Q: What surface does the binder cover on this target, a DUF3572 domain-containing protein from Hyphomicrobiales?

Target sequence: MQSDRAESIGISALLFLAGDPQRLGRFLTLTGVGPQELRAEARSPHMLAAVLEHLLHDESLLLVFCASDGLPPEDIAPAQRLLAEMAGEIGDPEISA

Starting 85-residue minibinder: HKKKLSEKVKEKIRKLFEFIEMLYLGEPSEEDLEEMEEFIESLDEEEEEDEDEEEEKLLRKAKKAAKKYFMKLIDKYEKKKKKKQ

The predicted pose of the binder on its target:
């Protein structure tokens, strides 16, 4: 999975949620993301990974998104993993000796 | 072809989420509604780029969302206006 494709999928998913105010509102409520945080971080890998994780836990919504975008549902989990990895890229994992 | 989203698309997405924030946290003014209308029109006047269908798809999604939030902001503004009367 290419990082640019994962980013594109994440942004499409965010815009898909935004296209229905009730769906976006539910995402914000369930994740605890505020509207200010959403505006500030809408394109960050962290935010995009959270959006895709939300869809992966709601299969019916995931399938609607994939159908609307013409995406294979099997591409969503790899995209989420790559975005989450990009968001955690800053430091080493702590490892006890 | 270019792999990253253009600055044009990034700016449109940022602007959309500014309007969404306003719905949740702000009180829209006439000026805000005019600005959003102009924003929506800017999405209709999008330059034809025959190179990147993915960006065009994202802009179409942004336009659909913008129209829905515009309707909600209008409603919020009209309720505010009635309270003043």
């Amino acid at each position: 999975m290419q990082s640019d494709r994962a980013e594109s999928i994440g942004i499409s998913a965010l815009l898909f949620l935004a296209g229905d105010p009730q769906r976006l509102g539910r995402f914000l409520t369930l994740t605890g993301v505020g509207p200010q945080e959403l505006r500030a971080e809408a394109r960050s890998p962290h935010m995009l990974a959270a959006v895709l994780e939300h869809l992966l836990h709601d299969e019916s919504l995931l399938l609607v998104f994939c159908a609307s975008d013409g995406l294979p549902p099997e591409d969503i989990a790899p995209a989420q993993r790559l975005l989450a990895e990009m968001a955690g890229e800053i430091g080493d994992p702590e490892i006890s000796a | 072809h270019k792999k990253k989203l253009s600055e044009k698309v990034k700016e449109k997405i940022r602007k959309l989420f500014e309007f969404i924030e306003m719905l949740y946290l702000g009180e829209p003014s006439e000026e805000d509604l005019e600005e959003m209308e102009e924003f929506i029109e800017s999405l209709d006047e999008e330059e034809e780029e025959d190179e990147d269908e993915e960006e065009e798809k994202l802009l179409r999604k942004a336009k659909k969302a913008a129209k829905k939030y515009f309707m909600k902001l209008i409603d919020k503004y009209e309720k505010k206006k009635k309270k003043k009367q």

A: It covers a largely helical patch, where target Ile11, Leu14, Leu15, Pro21, Leu24, Leu28 and Pro35 offer nonpolar surface, bordered by charged Arg39, Arg43 and Asp69. The binder faces it mainly with helices 1 and 3. Every structure here, and every gain, loss or tie, comes from computation rather than measurement.

Q: What does the binder mutation p.Tyr24Trp do? Tyr24, in helix 1, rests against target Leu28 and Pro35.

A: Predicted binding is greatly reduced, and no reliable pose emerges. The larger indole may not fit between those residues.

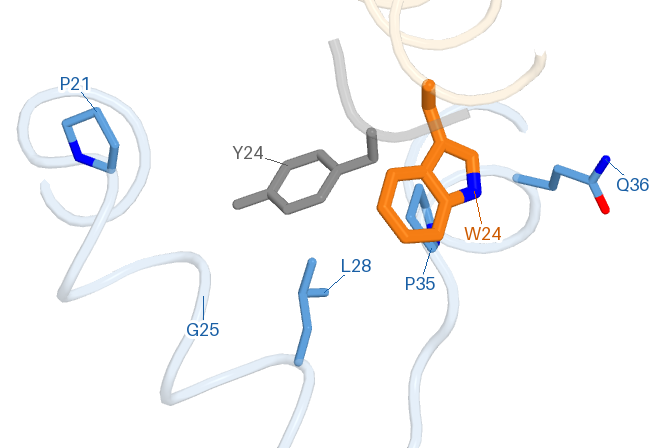
p.Tyr24Trp overlaid on the parent pose near target Leu28 and Pro35, with the old side chain gray, the new orange and target residues blue. Throughout, dashed lines are the polar contacts of just the one model drawn; the text follows the consensus of the predictions, so the two can differ.

Q: And p.Lys3Glu+p.Glu21Gln? Loop residue Lys3 grazes target Asp4, while helix 1's Glu21 contacts target Pro35 and Gln36 and forms a salt bridge with Arg39.

A: The calculation strongly disfavors the pair, leaving its placement uncertain. Glutamine lacks the charge for that bridge, and Glu3 could repel target Asp4; either might be responsible.

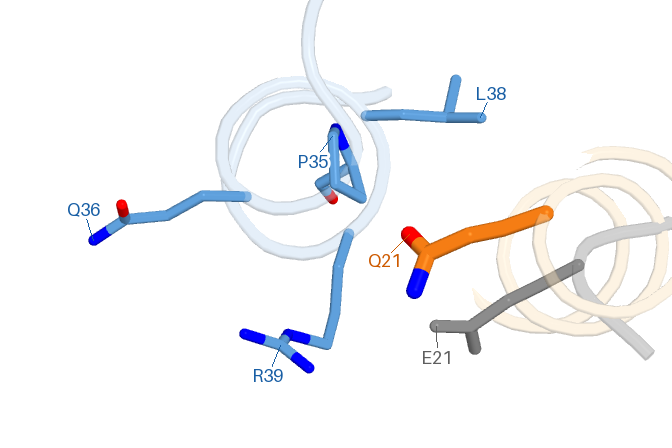
p.Glu21Gln beside target Pro35, Gln36 and Arg39.

Q: What about p.Leu5Glu+p.Lys10Tyr+p.Phe17Gln+p.Tyr24Asn? On the target, Leu5 touches Ile11, Lys10 touches Arg43, Tyr24 meets Leu28 and Pro35, and Phe17 sits among Leu14, Ala18, Leu38, Arg39 and Ala42.

A: Computed binding goes down sharply, with no dependable pose. Making several nonpolar contact residues polar plausibly undermines the interface, though no single mutation can be blamed.

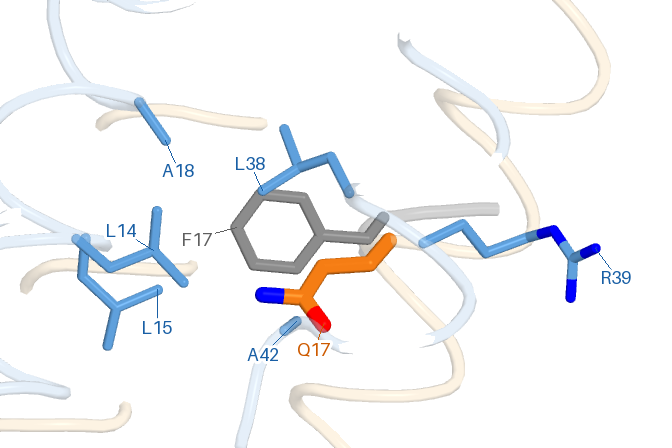
p.Phe17Gln overlaid on the parent pose among target Leu14, Leu38 and Ala42.

Q: In helix 3, Leu58 lies against target Ile11, Ser12 and Leu15. How does p.Leu58His fare?

A: It is predicted to bind far worse and cannot be placed reliably. A flat, polar imidazole probably suits this greasy spot poorly.

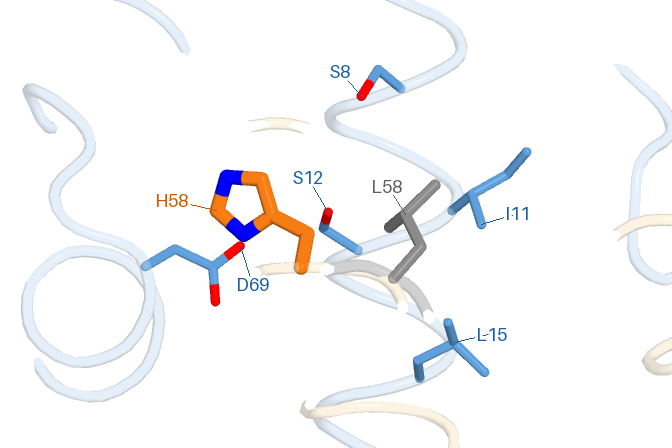
p.Leu58His overlaid on the parent pose near target Ile11, Ser12 and Leu15.

Q: Consider p.Lys3Tyr+p.Lys61Ile+p.Lys79Glu+p.Gln85Asn. Lys3 grazes target Asp4, Lys61 touches target Ser12 and Leu15 and pairs with Asp69, and the others make no lasting contact.

A: The modelled interaction gets much weaker, and the pose is unresolved. Losing Lys61's salt bridge is a plausible cause, but is not isolated.

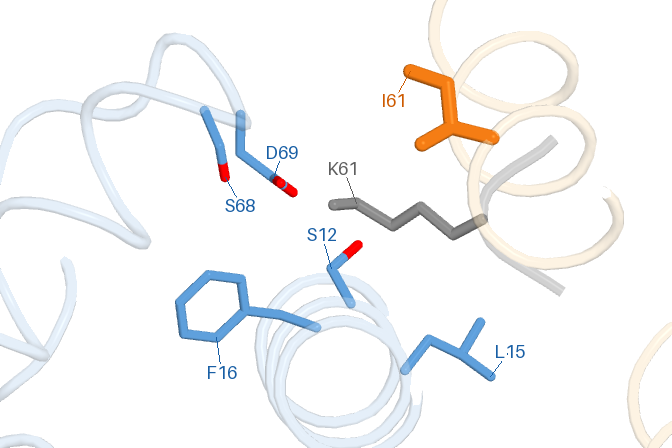
p.Lys61Ile overlaid on the parent pose near target Leu15 and Asp69.

Q: What of p.Lys3Arg+p.Asp50Glu? Lys3 skims target Asp4, and loop residue Asp50 has no steady partner on the target.

A: Predicted binding is improved, so this becomes the parent sequence. Arg3 still only skims target Asp4 and Glu50 gains no partner, leaving the improvement unexplained by contacts.

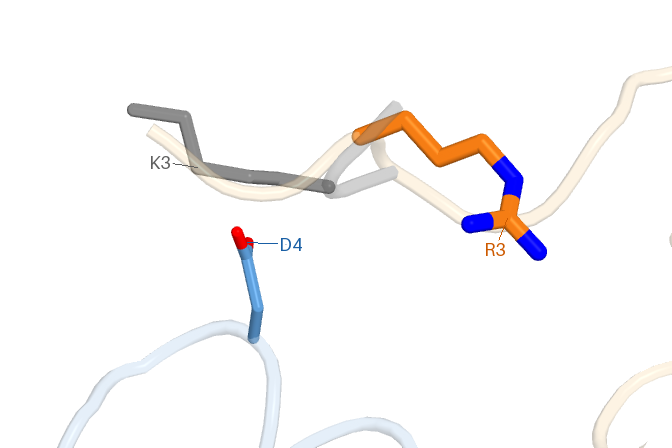
p.Lys3Arg beside target Asp4.

Q: Helix 1's Leu16 just brushes target Leu15. What happens with p.Leu16His?

A: Computed binding drops steeply, and no trustworthy pose remains. So light a contact hardly explains that; perhaps leucine supports the binder's own fold.

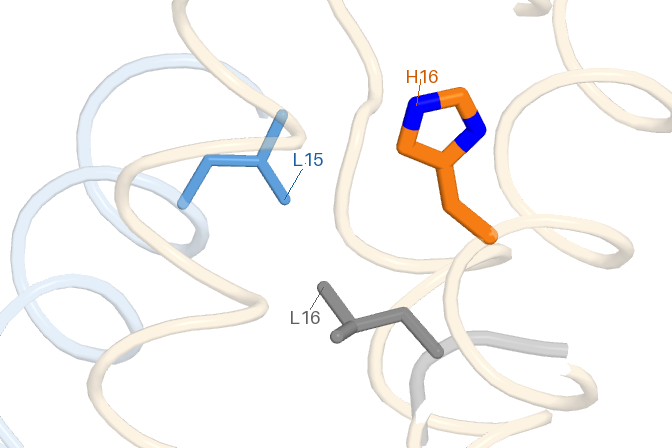
p.Leu16His overlaid on the parent pose near target Leu15.

Q: How about p.Glu21Tyr+p.Leu58Met? Glu21 meets target Pro35, Gln36 and Arg39, and Leu58 covers target Ile11, Ser12 and Leu15.

A: This variant is strongly disfavored by the calculation. Tyr21 keeps those neighbors but loses the salt bridge to target Arg39, while Met58 trades target Ser12 for Ser8. The lost charge pair or the altered packing could account for it.

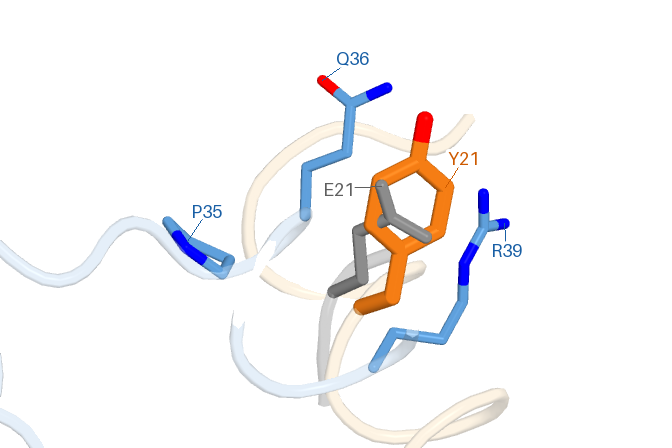
p.Glu21Tyr beside target Pro35, Gln36 and Arg39.

Q: And p.Glu18Asp+p.Ala62Tyr+p.Lys68Glu+p.Tyr69Phe? On the target, Glu18 touches Arg39, Ala62 grazes Leu15, Lys68 meets Pro21, and Tyr69 meets Ala18 and Pro21.

A: Predicted binding is much reduced, without a credible pose. Crowding by Tyr62 or the charge reversal at 68 might contribute, but the effects cannot be separated.

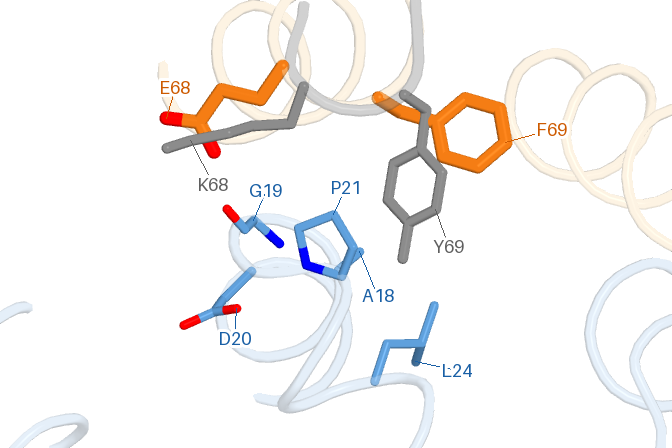
p.Lys68Glu and p.Tyr69Phe overlaid on the parent pose near target Ala18 and Pro21.

Q: In helix 3, Ala62 grazes target Leu15 and Ala65 rests on target Ala18. What does p.Ala62Pro+p.Ala65Ser do?

A: The modelled interaction weakens greatly, and the binder finds no convincing position. Proline may distort the helix, and serine adds polarity at a nonpolar contact.

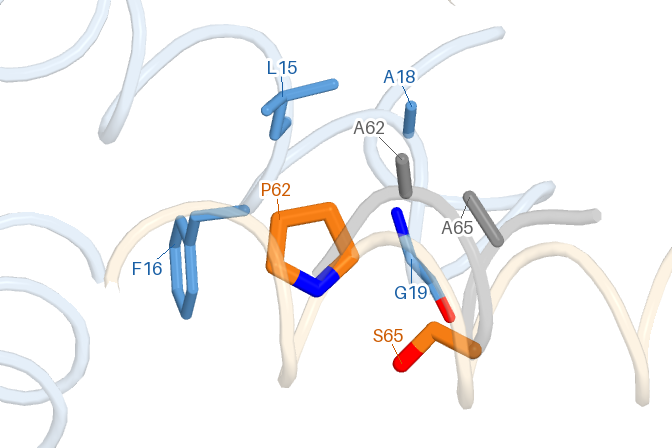
p.Ala62Pro and p.Ala65Ser overlaid on the parent pose near target Leu15 and Ala18.

Q: Take p.Leu58Ile+p.Tyr69Lys, where Leu58 contacts target Ile11, Ser12 and Leu15, and Tyr69 contacts target Ala18 and Pro21.

A: It is predicted to bind much worse, with no reliable pose. Isoleucine's branching near the backbone may fit badly, or the aromatic ring at 69 may be missed.

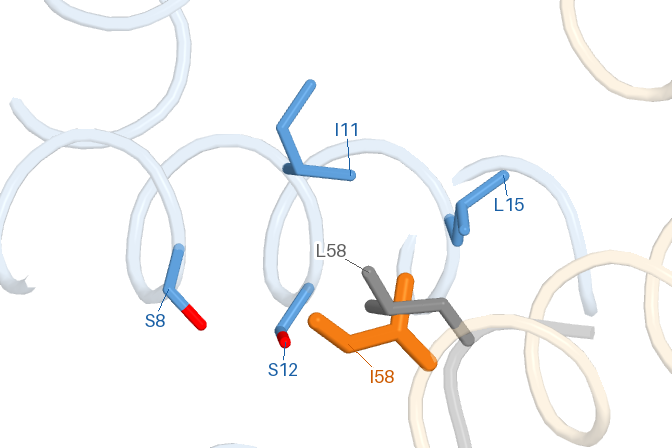
p.Leu58Ile overlaid on the parent pose near target Ile11 and Leu15.

Q: What about p.Glu18Asp+p.Glu21Ala? Both glutamates touch target Arg39, with Glu21 supplying the salt bridge and also meeting target Pro35 and Gln36.

A: Predicted binding is essentially unchanged, and the parent sequence stays. Ala21 still touches target Pro35 and Arg39, while Asp18 takes over the salt bridge. This suggests the negative charge can come from either position.

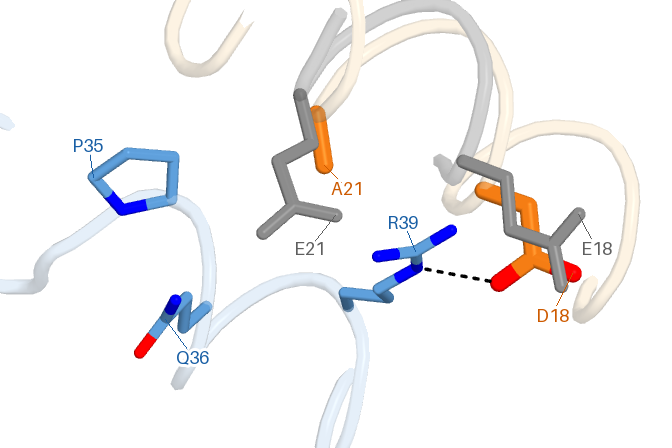
p.Glu18Asp and p.Glu21Ala beside target Pro35, Gln36 and Arg39.

Q: Arg14, in helix 1, makes only glancing contact with target Arg39 and Arg43. How does p.Arg14Phe fare?

A: Computed binding goes up, and the mutation is carried forward. Phe14 settles against target Ile11, Ala42 and Arg43, and binder Glu7 gains a salt bridge to that arginine. Adding nonpolar contact while removing a positive charge near the target's arginines probably helps.

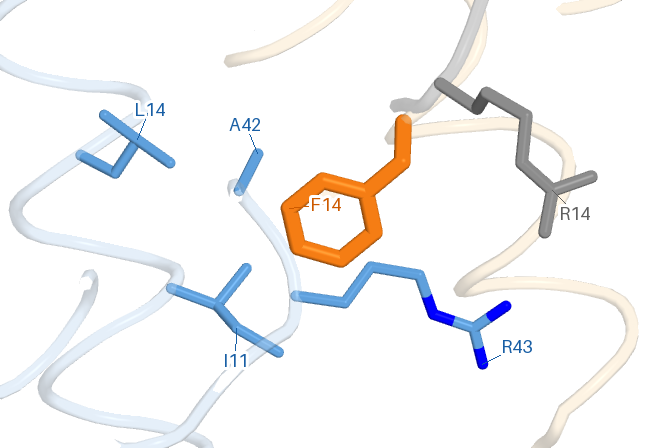
p.Arg14Phe among target Ile11, Ala42 and Arg43.

Q: And p.Lys10Asn+p.Ala65Thr? Lys10 pairs with the binder's own Glu7, touches target Ile11 and lies near target Arg43; Ala65 rests on target Ala18.

A: The calculation heavily disfavors it. Asn10 touches target Arg43, and Thr65 meets target Ala18 and Gly19 and hydrogen-bonds to Leu15's backbone. However, Glu7's bridge to target Arg43 disappears. Lys10 may have been positioning Glu7, or threonine may be too bulky.

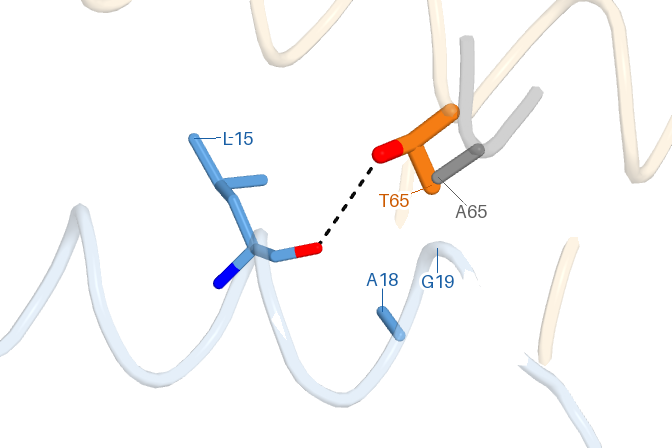
p.Ala65Thr beside target Leu15, Ala18 and Gly19.

Q: What of p.Glu21Ala+p.Tyr24Phe? Glu21 pairs with target Arg39 and touches Pro35 and Gln36; Tyr24 lies on target Leu28 and Pro35.

A: Computed binding goes down a long way. Phe24 keeps tyrosine's contacts, but Ala21 touches only target Arg39, and Glu7's bridge to target Arg43 is lost. With no Asp18 to compensate, the missing charge at 21 is a likely factor, though tyrosine's hydroxyl may matter too.

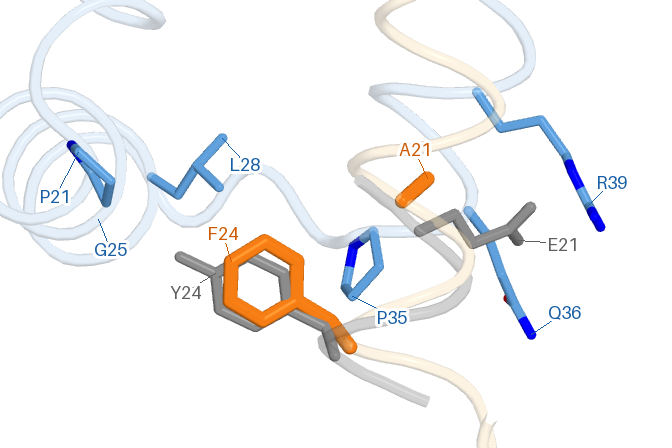
p.Glu21Ala and p.Tyr24Phe near target Leu28, Pro35 and Arg39.

Q: How does p.His1Asn+p.Arg3Tyr do? In the N-terminal loop, His1 has no stable target contact and Arg3 brushes target Asp4.

A: The modelled interaction gets stronger, making this the parent sequence. Asn1 hydrogen-bonds to target Asp4, and Tyr3 lies against target Asp4 and Arg5. Together they may anchor the loop. Tyr3's presence in an earlier disfavored variant therefore says little about it alone.

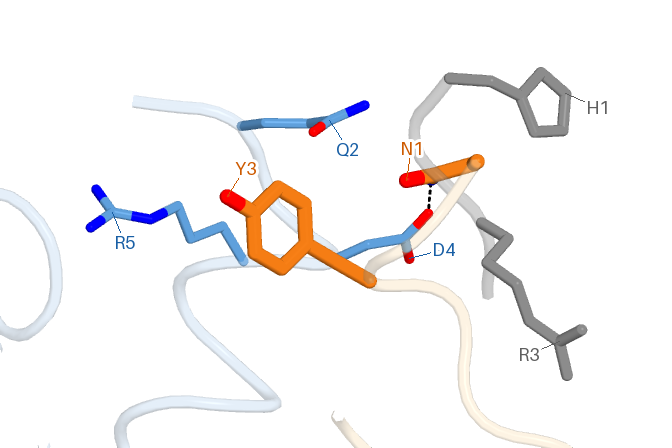
p.His1Asn and p.Arg3Tyr near target Asp4 and Arg5, with the old binder overlaid on the new pose.

Q: Phe17 now sits among target Leu14, Leu15, Leu38, Arg39 and Ala42. What does p.Phe17Leu do?

A: Predicted binding is sharply reduced. Leu17 reaches only target Leu14 and Leu15, and binder Tyr24 slips off target Pro35. Leucine appears too small to fill the site, so nonpolar character alone seems insufficient.

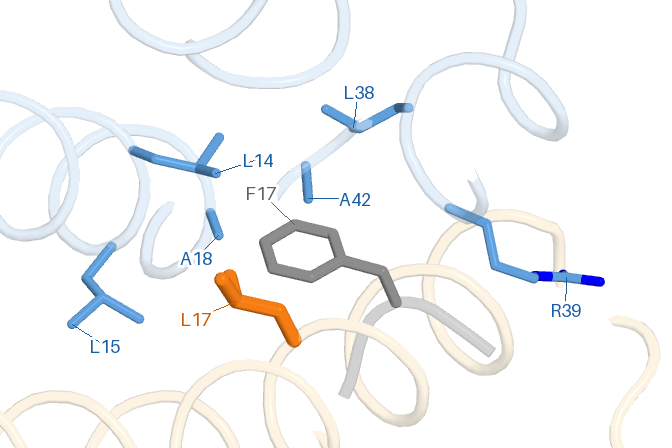
p.Phe17Leu among target Leu14, Leu15, Leu38 and Ala42.

Q: And p.Leu5Val+p.Glu18Asp+p.Leu23Tyr+p.Glu54Leu? Leu5 grazes target Ser8 and Ile11, Glu18 touches target Arg39, Leu23 has no steady target contact, and Glu54 hydrogen-bonds to target Ser8.

A: This variant is predicted to bind better and is kept. Asp18 joins Glu21 in bridging to target Arg39. Leu54 rests on target Ser8 without the hydrogen bond, Val5 only grazes that serine, and Tyr23 gains no partner. The added bridge may help, but the credit cannot be divided.

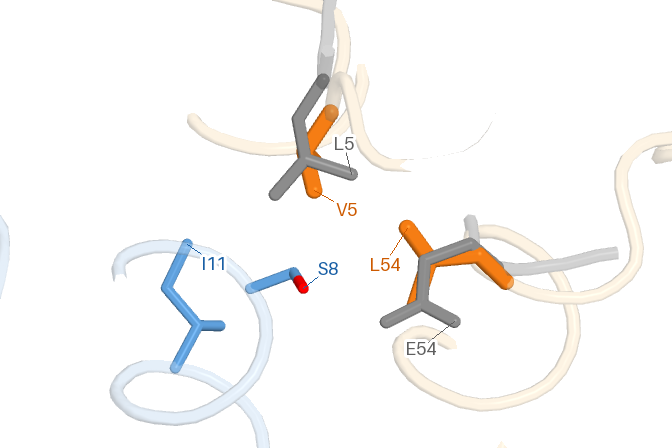
p.Leu5Val and p.Glu54Leu near target Ser8 and Ile11.

Q: Which design is best overall?

A: That last variant, which has a confidently modelled interface and is predicted to bind far better than the start. It carries p.His1Asn+p.Lys3Tyr+p.Leu5Val+p.Arg14Phe+p.Glu18Asp+p.Leu23Tyr+p.Asp50Glu+p.Glu54Leu.

Final sequence: NKYKVSEKVKEKIFKLFDFIEMYYLGEPSEEDLEEMEEFIESLDEEEEEEEDELEEKLLRKAKKAAKKYFMKLIDKYEKKKKKKQ

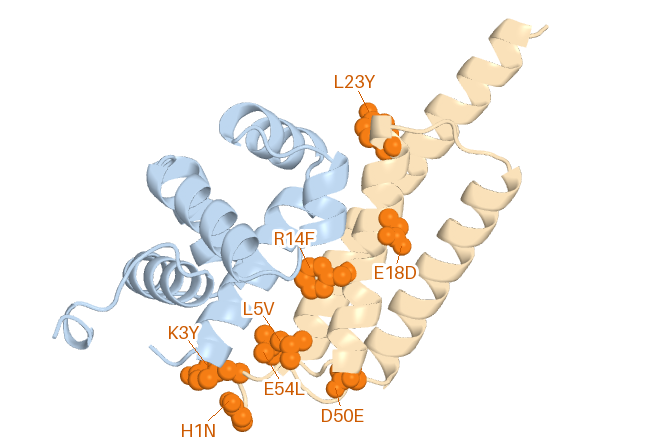
The final complex, with the target pale blue, the binder pale orange and side chains that differ from the start as orange spheres.

Q: What does this target want from a binder?

A: The predictions favor a closely fitted nonpolar face. Single mutations give the clearest evidence: phenylalanine at binder position 14 against target Ile11 and Ala42, phenylalanine at 17 among the target's leucines, tyrosine at 24 against target Leu28 and Pro35, and leucine at 16 and 58.

Combined mutations suggest, less firmly, an acid at 18 or 21, perhaps both, bridging to target Arg39, and Asn1 with Tyr3 near target Asp4. The final model also pairs binder Glu7 with target Arg43 and binder Lys57 and Lys61 with target Asp69, while keeping small alanines at 62 and 65 and Tyr69 against target Pro21.

The calculations argue against shrinking Phe17, enlarging Tyr24, placing histidine at 16 or 58, or restoring arginine at 14. Leaving target Arg39 without a salt bridge and putting proline within helix 3 also look risky.